Side-chain changes in a minibinder against a ribonuclease H1-like protein

The target is a ribonuclease H1-like protein from Sitodiplosis mosellana.

Target sequence: MGDWYWEDEGFIVDNDGYVNVWVDGSCLRNGQPGARAGYGVVYDYDHYMNVSAPVKGRATNNAGEIQAATRAIRDCGRTGIEKLRINTDSDFLRASVCDRLPRWERNGFRKVNGDPLANQRDFMELSRALEYNSHMDIEFYHVPAHAGDEYNEEADRLAKEGAMQYRPRYN

Starting binder sequence: MKSKEEKIEEIEELIDEIEENIKQLKNAIKYAEKLIEKIEENPNDKEVWKKFIKQMAAIAGWMEDTLELLKKLMKEVEEILEE

Computed backbone of the complex, before any changes:
């Protein structure tokens, strides 16, 4: 089975060869009982690889942000994309990946006090996806929230749709 | 040792993951059908045939992921039965 992929068909590709994806998380009733979270992944309107899914684990917006990025990396790696630009309105996601992840990989994804990070499992999965696809050149690019970027708005819409699929947790 | 409720939550999450992979597979197959339509219009276009082959390889990869999730689910159920 080969690694043959359609890099340019239906994808939005920059002049420097990066395939663009827009990711977003959403959490309904955030911080309240019955919170429901989801995530969205958008390559273009109606692209077959677009994703709208419930968050796995505890329902938080940050979990959605991380899981969306992880999903994008895994799916793109499978299709043979080698240069990926992940567009996110989440400073949390970008700072976590760009500034904090190497330290977390060394310390088992823990806070300074030794307790597990709030999103420990999510960051472990993201780290694994990055490591598995280490040949990919992946950039995280910040887009301002609600600033009229139509693809970021579509990712937000899919994230909310995904949150509606979330199963209640037994806690 | 995980509680029975924690194991049930993990099973539900695995079912959700399997459902999501099935959605991806359905979409990928639908796209493969569109590629067949393009082939019918221009059967000598080697680029469309190459895209179709790549699509089949991607579908196979998503199927393998789904099977692995099912194996995980079966293992979790087996652990509950052994309590």
């Amino acid at each position: 089975m080969g690694d043959w992929y359609w890099e340019d068909e239906g994808f939005i590709v920059d002049n420097d060869g990066y395939v663009n994806v827009w990711v977003d998380g959403s959490c309904l009733r955030n911080g309240q009982p019955g919170a429901r979270a989801g995530y969205g992944v958008v390559y273009d309107y109606d692209h077959y690889m677009n994703v709208s899914a419930p968050v796995k684990g505890r329902a938080t917006n940050n979990a959605g942000e991380i899981q969306a990025a992880t999903r994008a990396i895994r799916d793109c790696g499978r299709t043979g994309i080698e240069k990926l630009r992940i567009n996110t309105d989440s400073d949390f996601l970008r700072a976590s990946v760009c500034d904090r992840l190497p330290r977390w990989e060394r310390n088992g994804f823990r806070k300074v006090n030794g307790d597990p990070l709030a999103n420990q499992r999510d960051f472990m999965e993201l780290s694994r996806a990055l490591e598995y696809n280490s040949h990919m050149d992946i950039e995280f690019y910040h887009v301002p929230a609600h600033a009229g970027d139509e693809y970021n708005e579509e990712a937000d819409r899919l994230a909310k749709e995904g949150a509606m699929q979330y199963r209640p947790r037994y806690n | 040792m995980k509680s029975k409720e924690e194991k049930i939550e993990e099973i539900e999450e695995l079912i959700d993951e399997i459902e999501e992979n099935i959605k991806q597979l359905k979409n990928a197959i639908k796209y493969a059908e569109k590629l067949i339509e393009k082939i019918e219009e221009n059967p000598n276009d080697k680029e469309v045939w190459k895209k179709f082959i790549k699509q089949m390889a991607a579908i196979a990869g998503w199927m393998e992921d789904t099977l692995e999730l099912l194996k995980k689910l079966m293992k979790e159920v087996e652990e509950i039965l052994e309590e």

Nothing here is measured in a laboratory: all structures and effects on binding are computed predictions.

The first mutant carries Lys51→Glu in the binder's second helix, and predicted affinity falls. In the parent sequence, meaning the best design so far, Lys51 rests against target Glu9 and forms a salt bridge with it. The mutant cannot be placed reliably on the target, but a likely explanation is that reversing the charge turns attraction into repulsion. The parent sequence keeps its lysine.

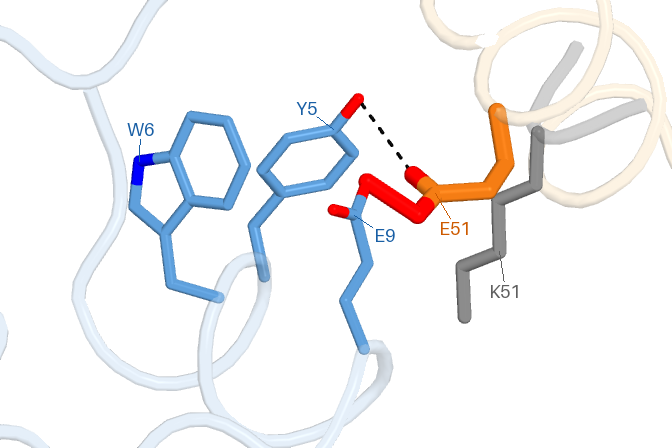
Binder Lys51→Glu near target Tyr5, Trp6 and Glu9, with the old side chain in gray, the new one in orange and target residues in blue. Here and below, any dashes link polar atoms that lie close in one sampled model; the discussion ignores those that don't recur across predictions.

With Tyr31→Ile, in the binder's first helix, predicted affinity is lower. Tyr31 lies against target Glu9 and Tyr48 and hydrogen-bonds to the glutamate. Isoleucine is shorter and has no polar group for that bond, which may account for the loss, although its own contacts are uncertain. The change is dropped.

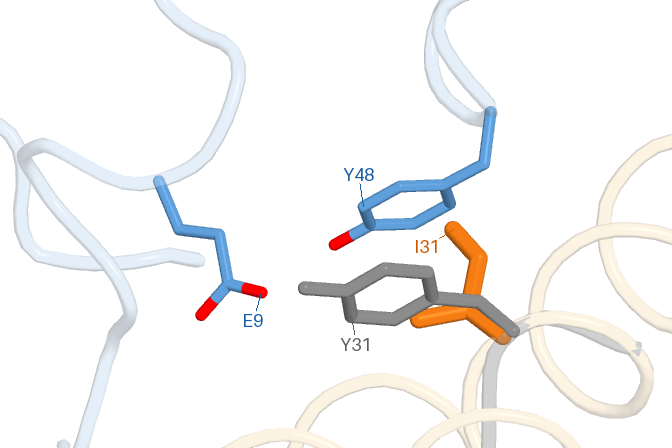
Binder Tyr31→Ile, overlaid on the parent's pose, beside target Glu9 and Tyr48.

Tyr31→Lys alters the same binder position, and predicted affinity falls. Lysine could in principle pair with target Glu9, but no dependable bound structure emerges to show this. Giving up the aromatic ring next to target Tyr48 may cost more than the charge returns in this sequence. Tyr31 stays.

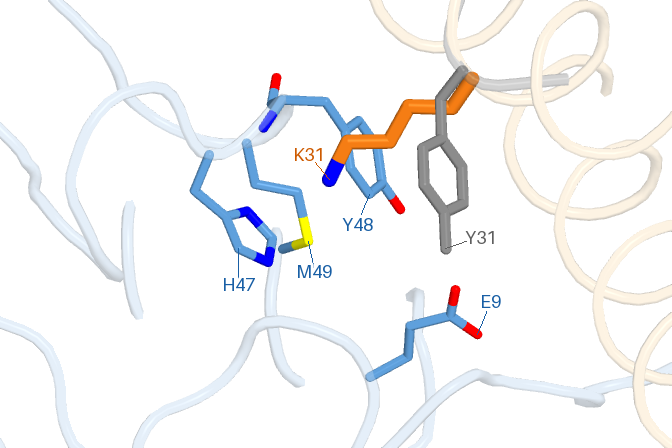
Binder Tyr31→Lys, superimposed on the parent's pose, with target Glu9, His47, Tyr48 and Met49.

The next mutant combines Lys51→Trp, Gln55→Met, Ala57→His and Gly61→Glu in the binder's second helix. Its predicted affinity is lower. In the parent sequence, Lys51 pairs with target Glu9 and Gln55 hydrogen-bonds to target Tyr48, while Ala57 has no consistent partner and Gly61 only grazes target Arg78. Losing those polar interactions is a plausible cause, but the mutant's placement is unclear and no single change can be blamed. None is kept.

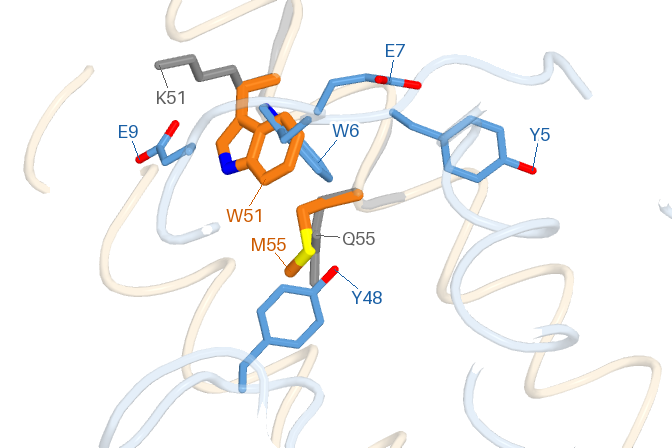
Binder Lys51→Trp and Gln55→Met, overlaid on the parent's pose, near target Tyr5, Trp6, Glu9 and Tyr48.

After Asn27→Ser in the binder's first helix, predicted affinity falls. Asn27 sits against target Tyr48. The smaller serine may fail to reach that ring, though the modelled complex is too uncertain to confirm it. The asparagine is retained.

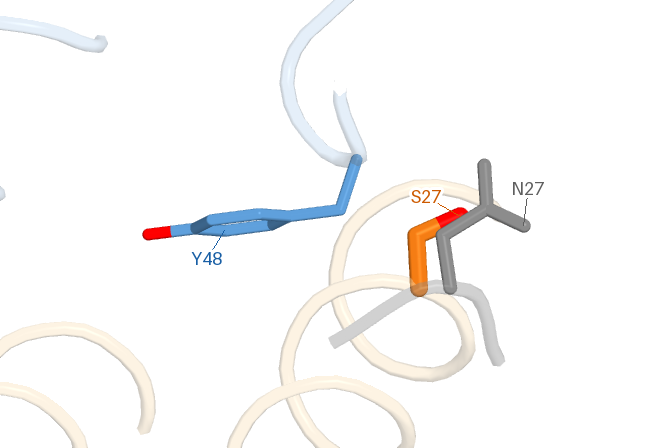
Binder Asn27→Ser beside target Tyr48.

Glu20→Tyr, also in the binder's first helix, gives a lower predicted affinity. Glu20 contacts Ala53 in a strand of the target. A large, rigid ring may be hard to accommodate there, but the mutant offers no trustworthy structure to inspect. The parent sequence stands.

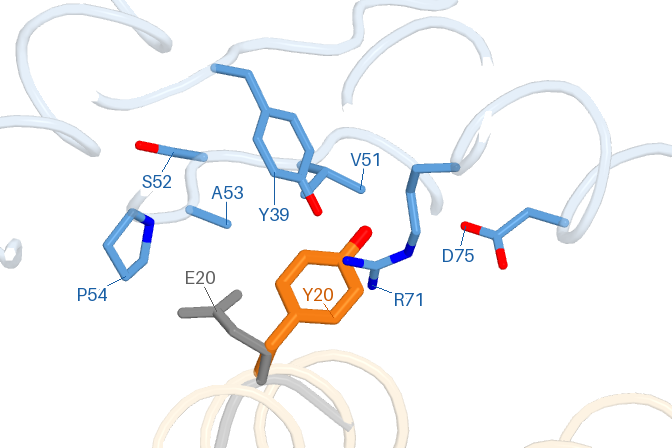
Binder Glu20→Tyr, set onto the parent's pose, near target Val51, Ser52, Ala53 and Arg71.

For the binder mutant Lys51→Met, predicted affinity is lower. Methionine resembles the long hydrocarbon stem of lysine but cannot form its salt bridge to target Glu9. Its contacts are unresolved, yet the result suggests that simply removing the positive charge is costly, even without adding a negative one. The change is discarded.

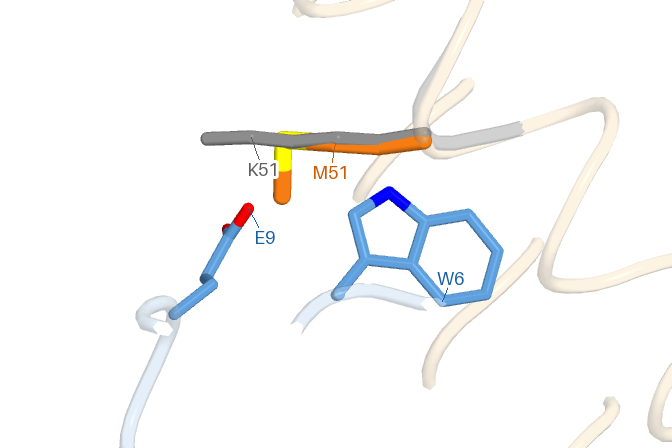
Binder Lys51→Met, superimposed on the parent's pose, beside target Trp6 and Glu9.

Lys54→Tyr changes the binder about a helical turn farther along, and predicted affinity falls. Lys54 has no stable contact with the target at this stage, and the tyrosine's location is uncertain, so contacts do not explain the result. Lys54 remains.

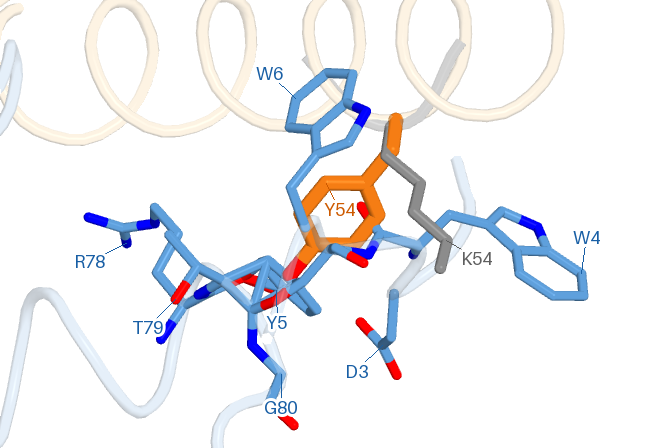
Binder Lys54→Tyr, overlaid on the parent's pose, near target Trp4, Tyr5, Trp6 and Arg78.

With Lys51→Asp in the binder, predicted affinity is lower. The bound arrangement is again in doubt, but aspartate cannot replace the salt bridge to target Glu9. Both acids and neutral methionine do worse than lysine here, which points to the positive charge as the useful feature. The parent sequence is unchanged.

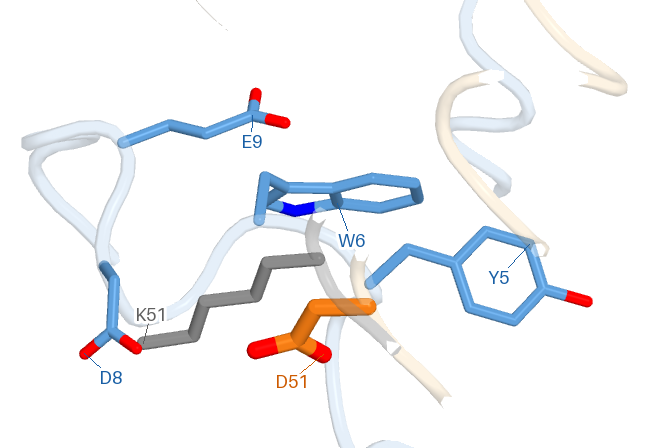
Binder Lys51→Asp with target Tyr5, Trp6, Asp8 and Glu9.

The change Ala60→Val, in the binder's second helix, lowers predicted affinity. Ala60 has no regular partner on the target and the mutant has no well-defined placement, so the interface gives no explanation. Valine suits helices less well than alanine, which could play a part. The alanine is kept.

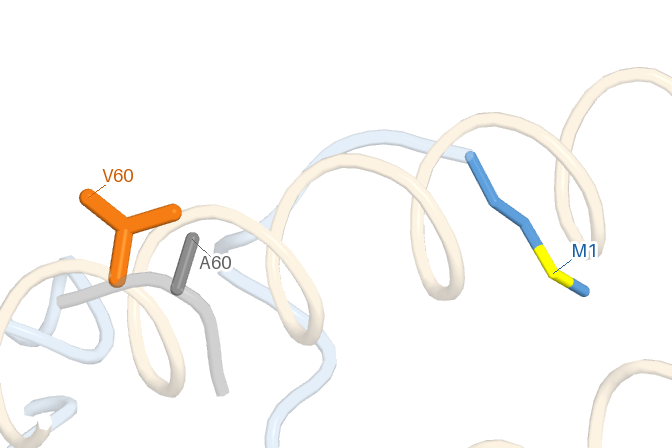
Binder Ala60→Val with target Met1.

Glu13→Tyr, Glu20→Gln, Lys50→Phe and Lys54→Tyr come together in one binder mutant, whose predicted affinity is lower. In the parent sequence, Glu13 hydrogen-bonds to the backbone of target Gly57 and forms a salt bridge with target Arg169. Glu20 meets target Ala53, and neither lysine has a lasting contact. Removing the acid at position 13 may hurt, but the new contacts cannot be established, and Lys54→Tyr is already unfavorable alone. All four changes are set aside.

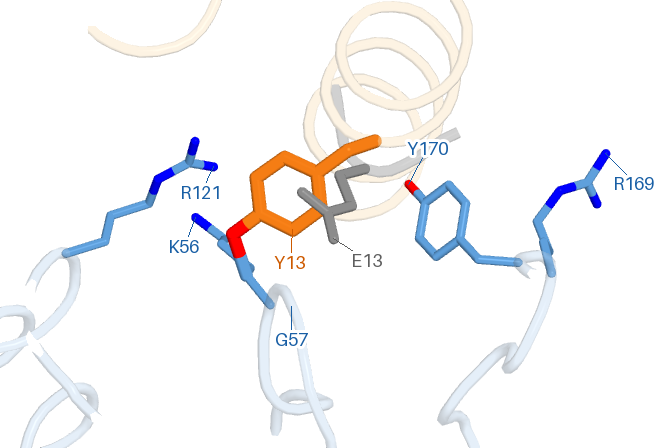
Binder Glu13→Tyr among target Lys56, Gly57, Arg121, Arg169 and Tyr170.

With Gln24→Thr in the binder's first helix, predicted affinity rises. Gln24 only brushes the target, along Tyr48 to Val51 and at Arg71 and Asp75. Thr24 makes a definite hydrogen bond to target Arg71. A short side chain with a well-placed hydroxyl seems to serve better than a long, flexible one with no firm partner. The gain comes even though binder Glu9 loses its packing and backbone hydrogen bond with target Tyr170. This mutant becomes the parent sequence.

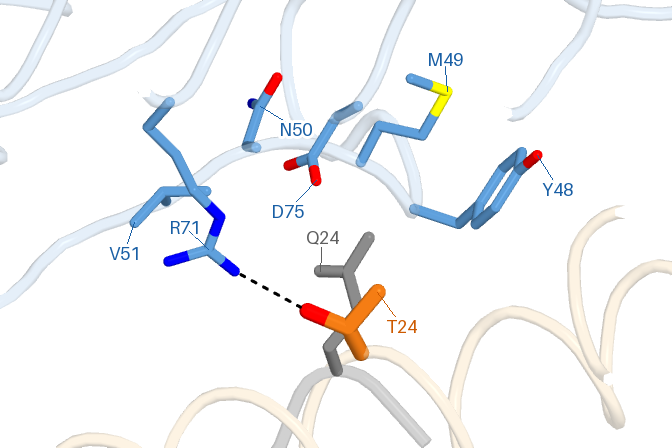
Binder Gln24→Thr with target Tyr48 to Val51, Arg71 and Asp75.

The next mutant adds Glu20→Val to the binder, and predicted affinity is far higher. Valine rests on target Ala53, as glutamate does. Nearby, binder Asp16 gains contact with target Pro54 and binder Asn21 gains a hydrogen bond to target Arg71, while a salt bridge between binder Lys51 and target Asp8 is lost. A compact nonpolar group probably suits the alanine's methyl better than a charged one, and may let the helix settle against the strand. Val20 joins Thr24 in the parent sequence.

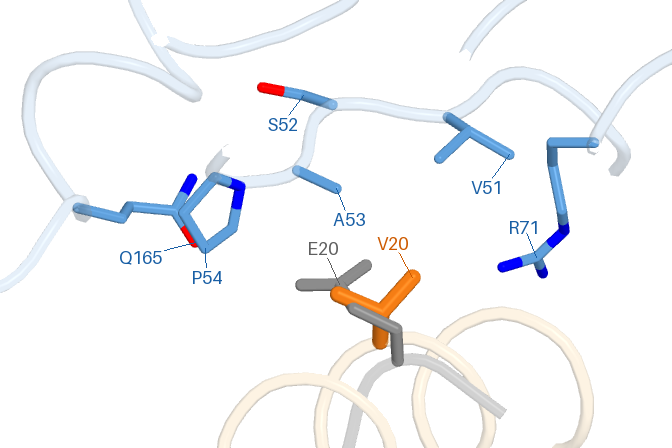
Binder Glu20→Val near target Val51, Ser52, Ala53, Pro54 and Arg71.

When the binder takes Val20→Tyr, predicted affinity falls steeply. The ring leaves target Ala53 for Val51, Ser52 and Arg71, and the tyrosine hydrogen-bonds to the Ser52 backbone. Binder Lys51 regains its bridge to target Asp8, but binder Asp16, Asn21 and Ala58 lose their respective interactions with target Pro54, Arg71 and Arg78. Tyrosine is unfavorable here in both backgrounds, perhaps because its bulk shifts the binder. A residue can gain contacts of its own while the interface as a whole suffers. Val20 stays.

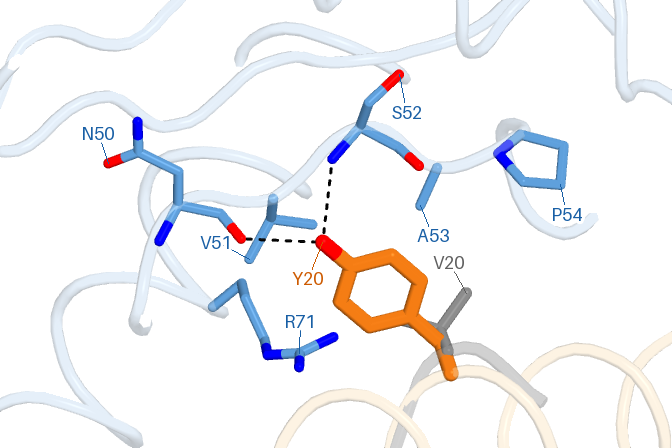
Binder Val20→Tyr beside target Asn50 to Pro54 and Arg71.

Asp16→Ile, in the binder's first helix, yields a lower predicted affinity. Asp16 touches target Pro54 and Arg167 and forms a salt bridge with the arginine. Isoleucine keeps only the proline contact. The missing charge pair is the likely cause, and the return of the bridge from binder Lys51 to target Asp8 does not compensate. The parent sequence retains Asp16.

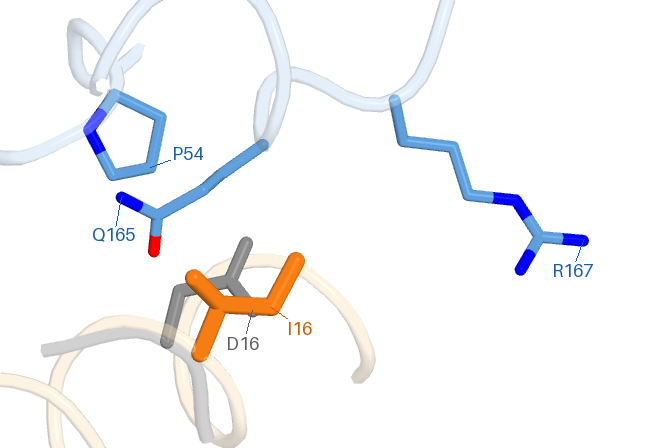
Binder Asp16→Ile with target Pro54, Gln165 and Arg167.

Another mutant brings Glu9→Asn, Glu12→Ile, Glu13→Asp and Tyr31→Lys to the binder's first helix. Predicted affinity rises. Where binder Glu9 only skims target Arg169 and Tyr170, Asn9 lies against both and hydrogen-bonds to the Tyr170 backbone. Ile12 keeps its predecessor's contact with target Arg167 and extends to Arg169 and Tyr170. Asp13 no longer packs against target Arg169 but preserves the salt bridge to it, along with the contact with target Lys56 and the hydrogen bond to the Gly57 backbone. Lys31 stays against target Tyr48 and forms a salt bridge with target Glu9, which Tyr31 in the current parent sequence touches without a hydrogen bond.

Elsewhere, binder Glu5 and Ile8 gain contacts with target Asn171 and Tyr170, respectively, and binder Glu10 pairs with target Arg121. Closer engagement of the target's C-terminal loop may explain the gain, but no single change can take the credit. Tyr31→Lys lowers predicted affinity alone in the starting binder, so it may either help in this new setting or be carried by the others. All four changes enter the parent sequence.

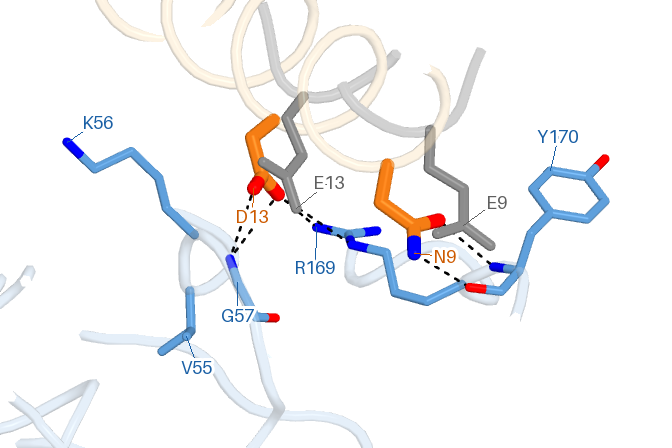
Binder Glu13→Asp and Glu9→Asn near target Val55, Lys56, Gly57, Arg169 and Tyr170.

With Ile8→Glu, early in the binder's first helix, predicted affinity is essentially unchanged. Both side chains lie against target Tyr170, suggesting that the hydrocarbon stem of glutamate can stand in for isoleucine at this contact. With no clear gain, Ile8 is kept.

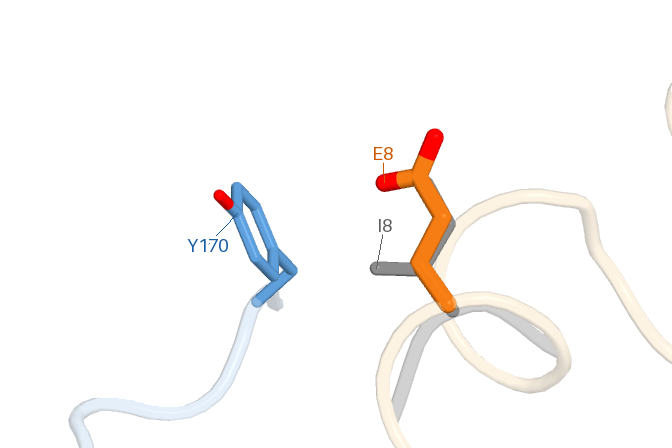
Binder Ile8→Glu beside target Tyr170.

The best design overall carries Glu9→Asn, Glu12→Ile, Glu13→Asp, Glu20→Val, Gln24→Thr and Tyr31→Lys. Its predicted affinity is far higher than that of the starting binder, and its interface is modelled with confidence.

Final binder sequence: MKSKEEKINEIIDLIDEIEVNIKTLKNAIKKAEKLIEKIEENPNDKEVWKKFIKQMAAIAGWMEDTLELLKKLMKEVEEILEE

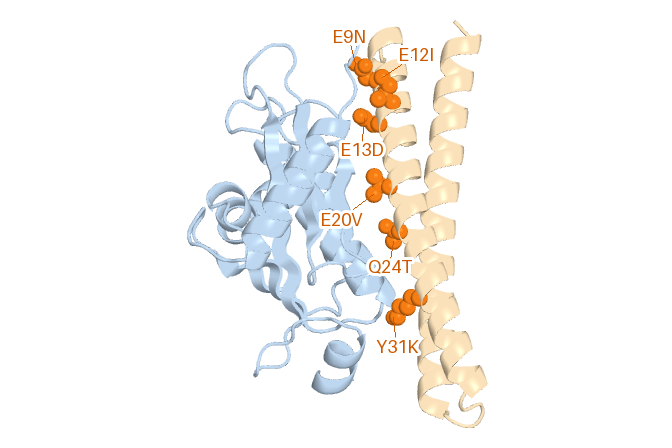
The whole final complex, with the target in pale blue, the binder in pale orange and side chains that differ from the start as orange spheres.

The predictions favor compact side chains in the middle of the binder's first helix: a nonpolar valine at position 20 against target Ala53, and a threonine at 24 that joins binder Asn21 in hydrogen bonding to target Arg71. These two choices have the clearest support, since each raises predicted affinity as a single change. The predictions also favor complementary charges, with an acid at binder position 16 for target Arg167 and a lysine at 51 for target Asp8 and Glu9.

Along the target's loops, the favored binder has a polar Asn9, a nonpolar Ile12 and an acidic Asp13, supported only as a group with Lys31. Around target Tyr48 it places Asn27, Ala28, Lys31, Gln55 and Trp62. The aromatic Trp62 also hydrogen-bonds to target Asp75, while binder Glu17 and Asp65 pair with target Lys56 and Arg78, though no mutant tests these three binder residues.

The predictions argue against a bulky ring at binder position 20, removing the charge at 16, and removing or reversing it at 51. In the starting binder they also disfavor serine at 27, isoleucine or lysine alone at 31, tyrosine at 54 and valine at 60. Overall, they favor a close fit of small side chains at the center of the interface, with matched charges on either side.